# Side-chain preferences of a minibinder against an actinomycete protein

The target was a pyridoxamine 5'-phosphate oxidase N-terminal domain-containing protein from Actinomycetes. Its site combined hydrophobic strand residues, an aromatic patch and loops rich in arginine.

Target sequence: MLAEDVRVLAAGRTLGIFTTLMPGGQPQTSAVWPHADERHILVGTNDSRQKYRNVARDPRVNILLLDPDNSRRYIEVRGRVVQVVRGEEALALARTTFTKWTGSPQVRQAEGERVLLRVRAEHIHRKE

Starting minibinder, 64 residues: SVFEDNVKKFIKLMKKQVKLLEKLMNNEEVKKIKKYLKEAIDAYNKGDLEKAISAGKDIVDEME

Predicted complex (target, then binder):
Amino acid sequence: MLAEDVRVLAAGRTLGIFTTLMPGGQPQTSAVWPHADERHILVGTNDSRQKYRNVARDPRVNILLLDPDNSRRYIEVRGRVVQVVRGEEALALARTTFTKWTGSPQVRQAEGERVLLRVRAEHIHRKE
Amino acid sequence: SVFEDNVKKFIKLMKKQVKLLEKLMNNEEVKKIKKYLKEAIDAYNKGDLEKAISAGKDIVDEME
Repeated sequence: MLAEDVRVLAAGRTLGIFTTLMPGGQPQTSAVWPHADERHILVGTNDSRQKYRNVARDPRVNILLLDPDNSRRYIEVRGRVVQVVRGEEALALARTTFTKWTGSPQVRQAEGERVLLRVRAEHIHRKE
Repeated sequence: SVFEDNVKKFIKLMKKQVKLLEKLMNNEEVKKIKKYLKEAIDAYNKGDLEKAISAGKDIVDEME
């Protein structure tokens, strides 16, 4: 089960700083708007993005969750992608994201196939 | 209208997010996000709500 504070923060209107590993181990960092369920942090992307190609090769990730109401508070999650989901479930996550951030459930056509990344939290560091 | 209120709300939320993001990162991704936010704001101010939402969706696409 995902710790409650991690789940609540990840499922909120929270900026995530998502780090994946390039070939050769070089970190690559991007901004994401994450989600969560009871067990995993969820990251929506598509298979044309570098973050996807990175995790398809090497599942290790880092996510920094920034508290939108307290800039000194964050939760760092060290983990790995344990599942890549395609199809209707990935599209449903995209609808949730578009609704949360634009008010419109109408999803844009992505350049690649949409994927949902399930992230298992392995180590958690809390600041503040 | 409900539609106009939703656009106003998402612009406010995105401004807050971009302000935080640009303090943390200064790269091509952030430059694109700032550009799309400016487009959304400009379109909203001109009353072009469809264009404002489209620009907002460009930000979501970049975050994915």

All structures were computed models of the target with its binder, and all outcomes were predictions from those models rather than measurements.

In the starting design, binder helix 1 ran from target Trp101 and Trp33 across Leu15, Ile17 and Ala31. Helix 3 lay against target Trp33, Phe98 and Arg108, bringing the binder's C-terminus to target Arg49, Lys51 and Arg114. Each variant introduced one mutation into the best design so far.

## Helix 3 and the C-terminus

Mutation of binder lysine 57 to arginine, in helix 3, scored below the starting design. Lys57 had packed against target Phe98 and Arg108 while hydrogen bonding to Ser104 and the Gln106 backbone. Arginine kept the packing but made neither bond, suggesting that its broad guanidinium group suited this loop less well than a compact amine. Lysine was retained.

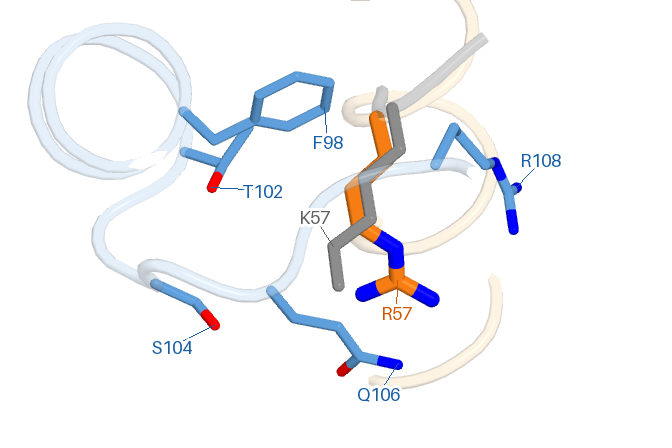
Binder lysine 57 (gray) to arginine (orange), with target Phe98, Ser104, Gln106 and Arg108 in blue. Throughout, dashed lines are the polar contacts of just the one model drawn; some don't hold up in repeat predictions, and the text doesn't count them.

Changing the binder's terminal glutamate 64 to threonine left the score about the same. Glu64 had formed a salt bridge with target Arg114 and backbone hydrogen bonds to Thr45, Arg49 and Lys51. Threonine instead rested against target Thr97, while binder Val2 and Phe3 gained contacts with target Gly103 and Thr102. These gains may have offset the losses, but the mutation was not kept.

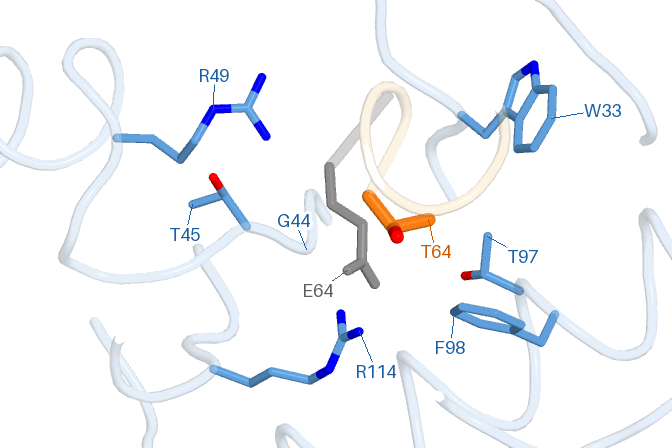
Binder glutamate 64 to threonine, with target Thr45, Arg49, Thr97 and Arg114.

The predicted effect of valine 60 to isoleucine, in binder helix 3, was negative. Both residues contacted target Trp33 and Phe98, and isoleucine also reached Trp101. However, binder Gln17 lost its hydrogen bond to target Trp33, and binder Ile59 lost contact with the same ring. The extra methylene may have crowded the aromatic patch, and valine stayed.

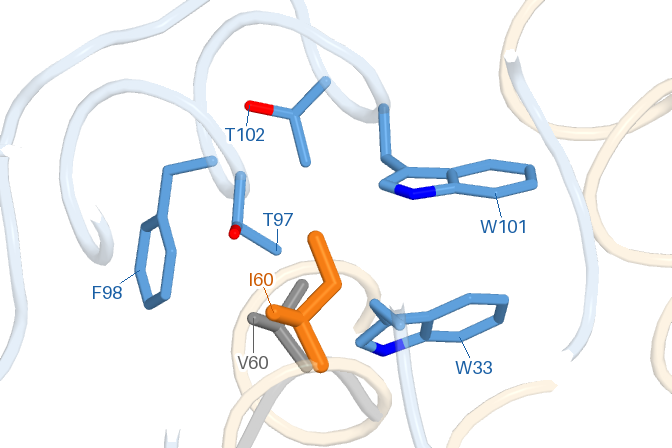
Binder valine 60 to isoleucine, with target Trp33, Phe98 and Trp101.

At the next binder position, aspartate 61 to arginine was superior by the score and was carried forward. Arginine gave up a salt bridge with target Arg114, remained against Arg108 despite their like charges, and hydrogen bonded to the Gln109 backbone. The benefit may have come from removing aspartate, which is short and a poor helix former.

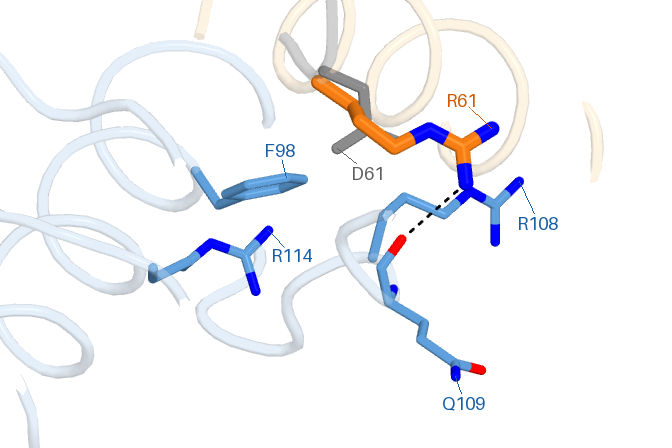
Binder aspartate 61 to arginine, with target Arg108, Gln109 and Arg114.

With Arg61 in place, mutating binder glutamate 64 to serine gave a poorer predicted binder, which was set aside. Serine touched target Thr97 but lacked the salt bridge to Arg114 and the backbone hydrogen bonds to Arg49 and Lys51. Without threonine's methyl group it may have compensated less well, although the two were tested in different backgrounds.

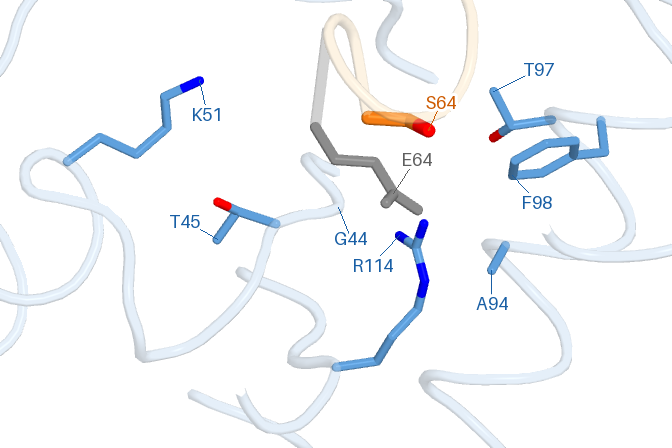
Binder glutamate 64 to serine, with target Lys51, Thr97 and Arg114.

## Helix 1 beside target Arg13 and Trp101

The variant changing binder leucine 13 to aspartate scored above the best design so far and replaced it. Leucine had simply leaned against target Arg13, whereas aspartate formed a salt bridge with it. Binder Lys9 also came into contact with that arginine. A complementary charge probably suited this loop residue better than a hydrocarbon did.

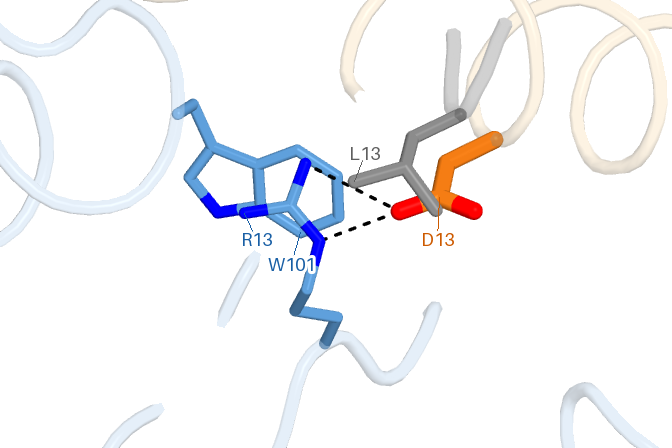
Binder leucine 13 to aspartate, with target Arg13 and Trp101.

One helical turn earlier, binder phenylalanine 10 to leucine had a neutral predicted effect and was not adopted. The phenyl ring had contacted target Trp33 and Trp101, while leucine met Trp101 and Thr102. Binder Met14 also gained contact with target Trp101, so the hydrophobic packing appeared to have been redistributed at little cost.

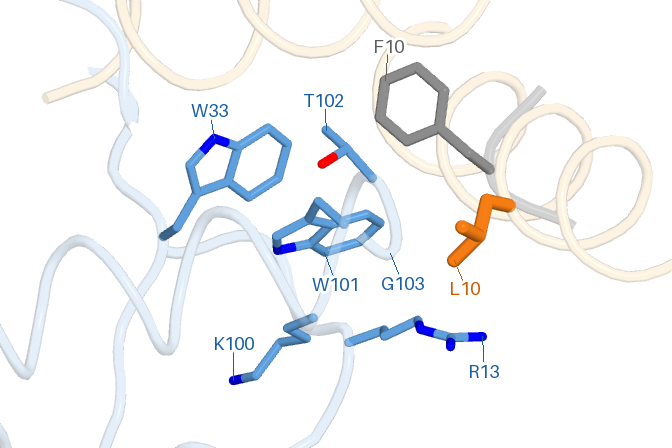
Binder phenylalanine 10 to leucine, with target Trp33, Trp101 and Thr102.

## Around target Arg108 and Arg114

In binder helix 3, aspartate 58 to asparagine was inferior by the score. The salt bridge with target Arg108 became a hydrogen bond from a neutral amide. Because the two side chains are nearly the same size, loss of the charge was the likely cause. Aspartate was kept.

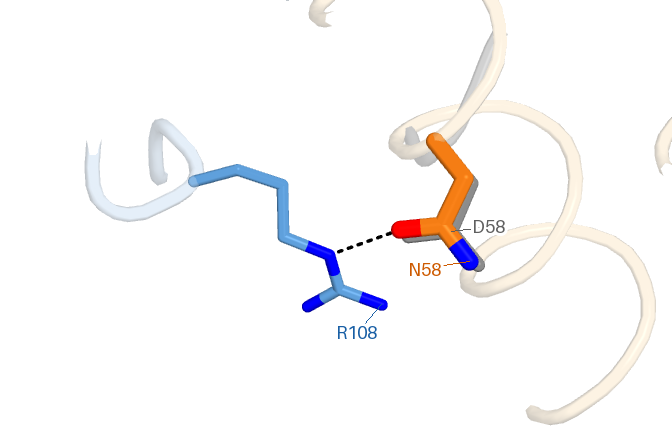
Binder aspartate 58 to asparagine, with target Arg108.

Mutation of binder glutamate 64 to arginine scored far below the best design so far and was discarded. The backbone hydrogen bonds to target Arg49 and Lys51 survived, and the new side chain reached Phe98, but a positive charge now lay beside target Arg114. Turning a salt bridge into a repulsion plausibly cost more than merely removing it had.

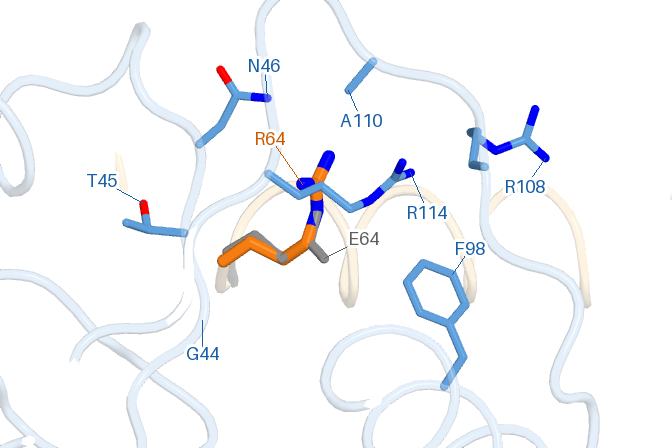
Binder glutamate 64 to arginine, with target Phe98, Arg108 and Arg114.

The opposite charge reversal, binder arginine 61 to glutamate, scored about level with its parent, and arginine remained. Glutamate lost the hydrogen bond to the target Gln109 backbone, but formed a salt bridge with Arg108 and packed against both Arg108 and Phe98. The sign of the charge therefore seemed unlikely to explain the earlier gain over aspartate.

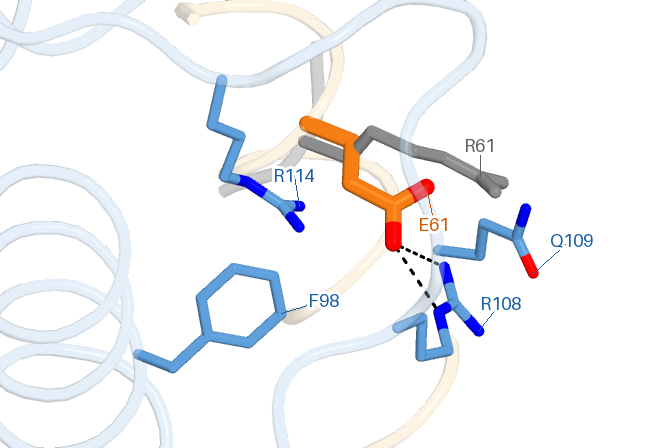
Binder arginine 61 to glutamate, with target Phe98, Arg108 and Gln109.

Changing binder arginine 61 to leucine gave a comparable predicted binder and was not carried forward. Leucine lay against target Arg108 and Ala110 with none of arginine's hydrogen bonds. Arginine, glutamate and leucine all favor helices more than aspartate and offer more aliphatic surface, either of which could explain their similar standing.

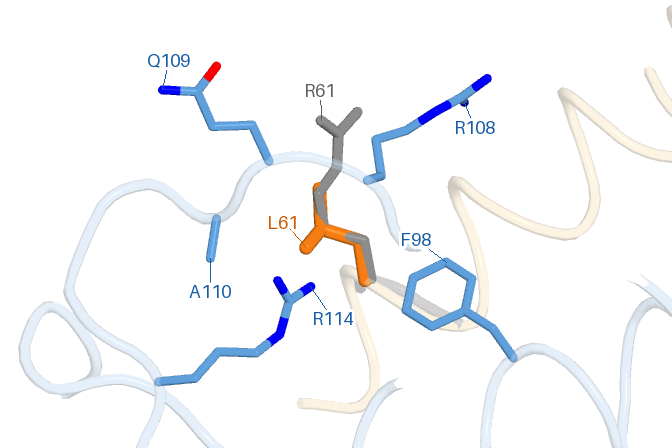
Binder arginine 61 to leucine, with target Arg108, Gln109 and Ala110.

## Helix 1 along the tryptophans and Leu15

Mutation of binder glutamine 17 to isoleucine made little difference to the score, so glutamine stayed. Gln17 had touched target Leu15 and hydrogen bonded to Trp33. Isoleucine could not make that bond, but it nestled among target Leu15, Trp33, Pro68 and Trp101. Broader nonpolar contact apparently balanced the lost polar one.

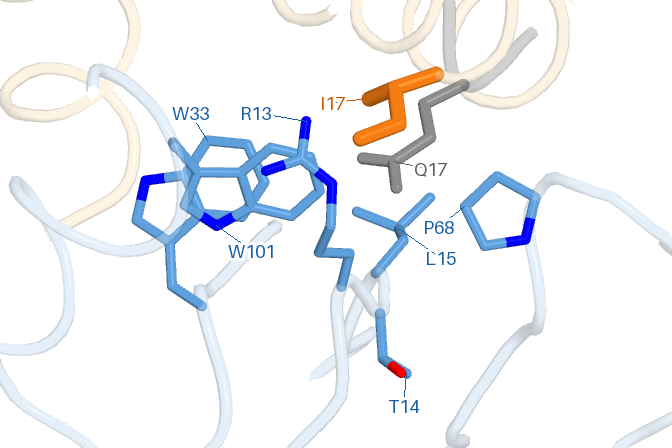
Binder glutamine 17 to isoleucine, with target Leu15, Trp33, Pro68 and Trp101.

The variant with binder phenylalanine 10 to valine was roughly equivalent by the score and was not retained. Valine lost contact with target Trp33 but touched Arg13 and Trp101, and binder Met14 again moved against target Trp101. As with leucine, an aromatic ring seemed dispensable here.

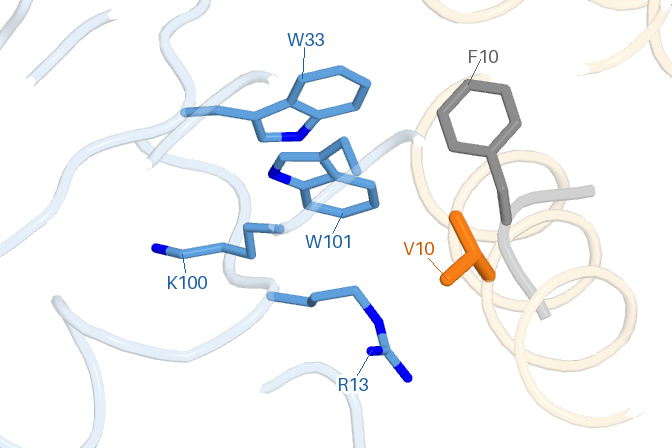
Binder phenylalanine 10 to valine, with target Arg13, Trp33 and Trp101.

Farther along the binder helix, leucine 21 to tyrosine had a negative predicted effect. Leucine had spanned target Leu15 and Ala31, whereas tyrosine kept only the Ala31 contact. Its larger, more polar ring probably fitted this small hydrophobic surface poorly, despite added packing elsewhere on the helix. Leucine was kept.

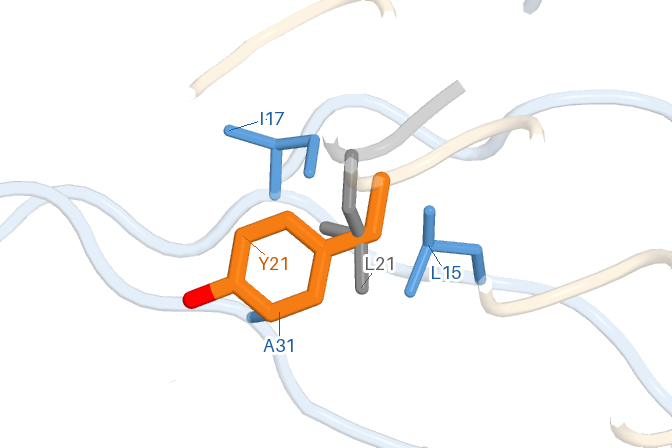
Binder leucine 21 to tyrosine, with target Leu15, Ile17 and Ala31.

Mutating binder leucine 21 to histidine produced a far poorer predicted binder, which was dropped. Histidine contacted target Leu15 and Leu66 but no longer Ala31, and binder Gln17 lost its hydrogen bond to target Trp33. Together with the tyrosine result, this suggested that a polar ring could not stand in for an aliphatic side chain between target Leu15 and Ala31.

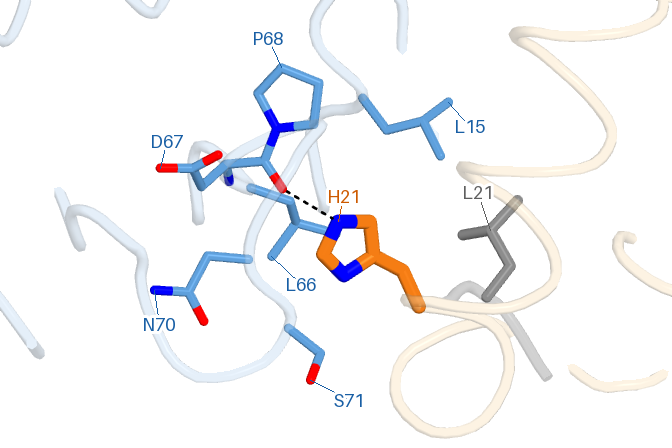
Binder leucine 21 to histidine, with the old binder laid onto the new pose beside target Leu15, Leu66 and Pro68.

## The edges of the interface

In binder helix 2, the predicted effect of glutamate 29 to glutamine was positive, and this variant became the best design so far. Glutamate had only grazed target Ser30 and Ala31. Glutamine packed against Ala31 and hydrogen bonded to its backbone. Unlike a carboxylate, an amide can donate a hydrogen bond to a strand carbonyl and is relatively cheap to remove from water, which may explain the gain.

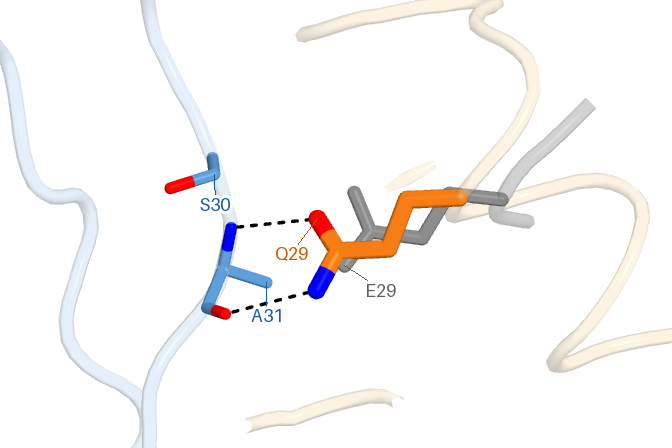
Binder glutamate 29 to glutamine, with target Ser30 and Ala31.

In binder helix 1, phenylalanine 10 to tyrosine scored about the same as its parent and was not adopted. Tyrosine left target Trp33, kept Trp101, and extended to Thr102 and Gly103. Every residue tried at this position contacted target Trp101, which may have been all that was required of it.

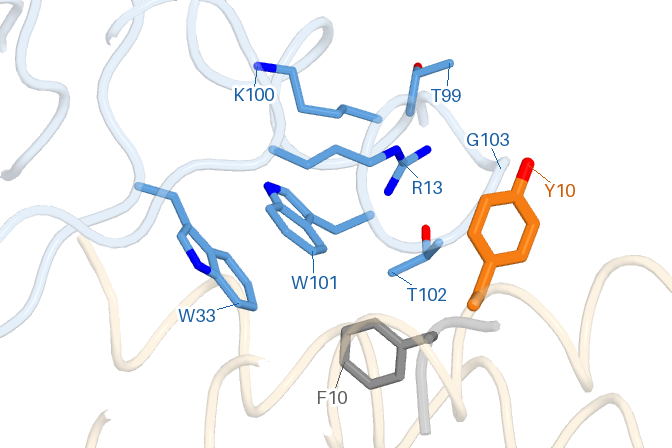
Binder phenylalanine 10 to tyrosine, with target Trp33, Trp101, Thr102 and Gly103.

## The whole interface

The best design overall combined aspartate 61 to arginine, leucine 13 to aspartate and glutamate 29 to glutamine. It scored far above the starting design, and its interface was predicted with confidence.

Final sequence: SVFEDNVKKFIKDMKKQVKLLEKLMNNEQVKKIKKYLKEAIDAYNKGDLEKAISAGKDIVREME

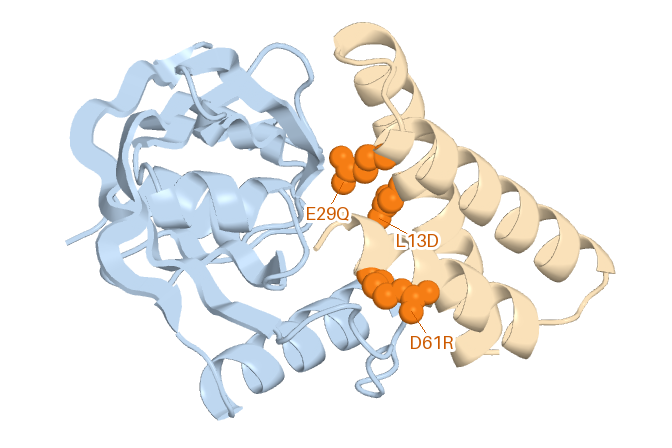
The final complex, with the target in pale blue, the binder in pale orange and the side chains that differ from the start as orange spheres.

The predictions favored a closely fitted hydrophobic center, with binder Leu21 against target Leu15 and Ala31, and binder Val60 against target Trp33 and Phe98. Binder Met14, Leu20, Leu24, Met25, Ile59 and Met63 added modelled packing but were not varied.

Around that center, the predictions favored acidic residues at binder positions 13 and 58, facing target Arg13 and Arg108. Glutamate suited position 64 beside target Arg114, although threonine matched it in the starting background. Hydrogen-bond donors were preferred at position 57, as lysine beside target Ser104, and at position 29, as glutamine beside the target Ala31 backbone. Other binder positions were more permissive: 10 accepted phenylalanine, leucine, valine or tyrosine, 17 accepted glutamine or isoleucine, and 61 accepted arginine, glutamate or leucine.

The predictions disfavored arginine at binder position 57, loss of the charge at 58, added bulk at 60, aspartate at 61, serine at 64 and tyrosine at 21. They weighed most heavily against histidine at position 21 and against arginine at position 64, next to target Arg114.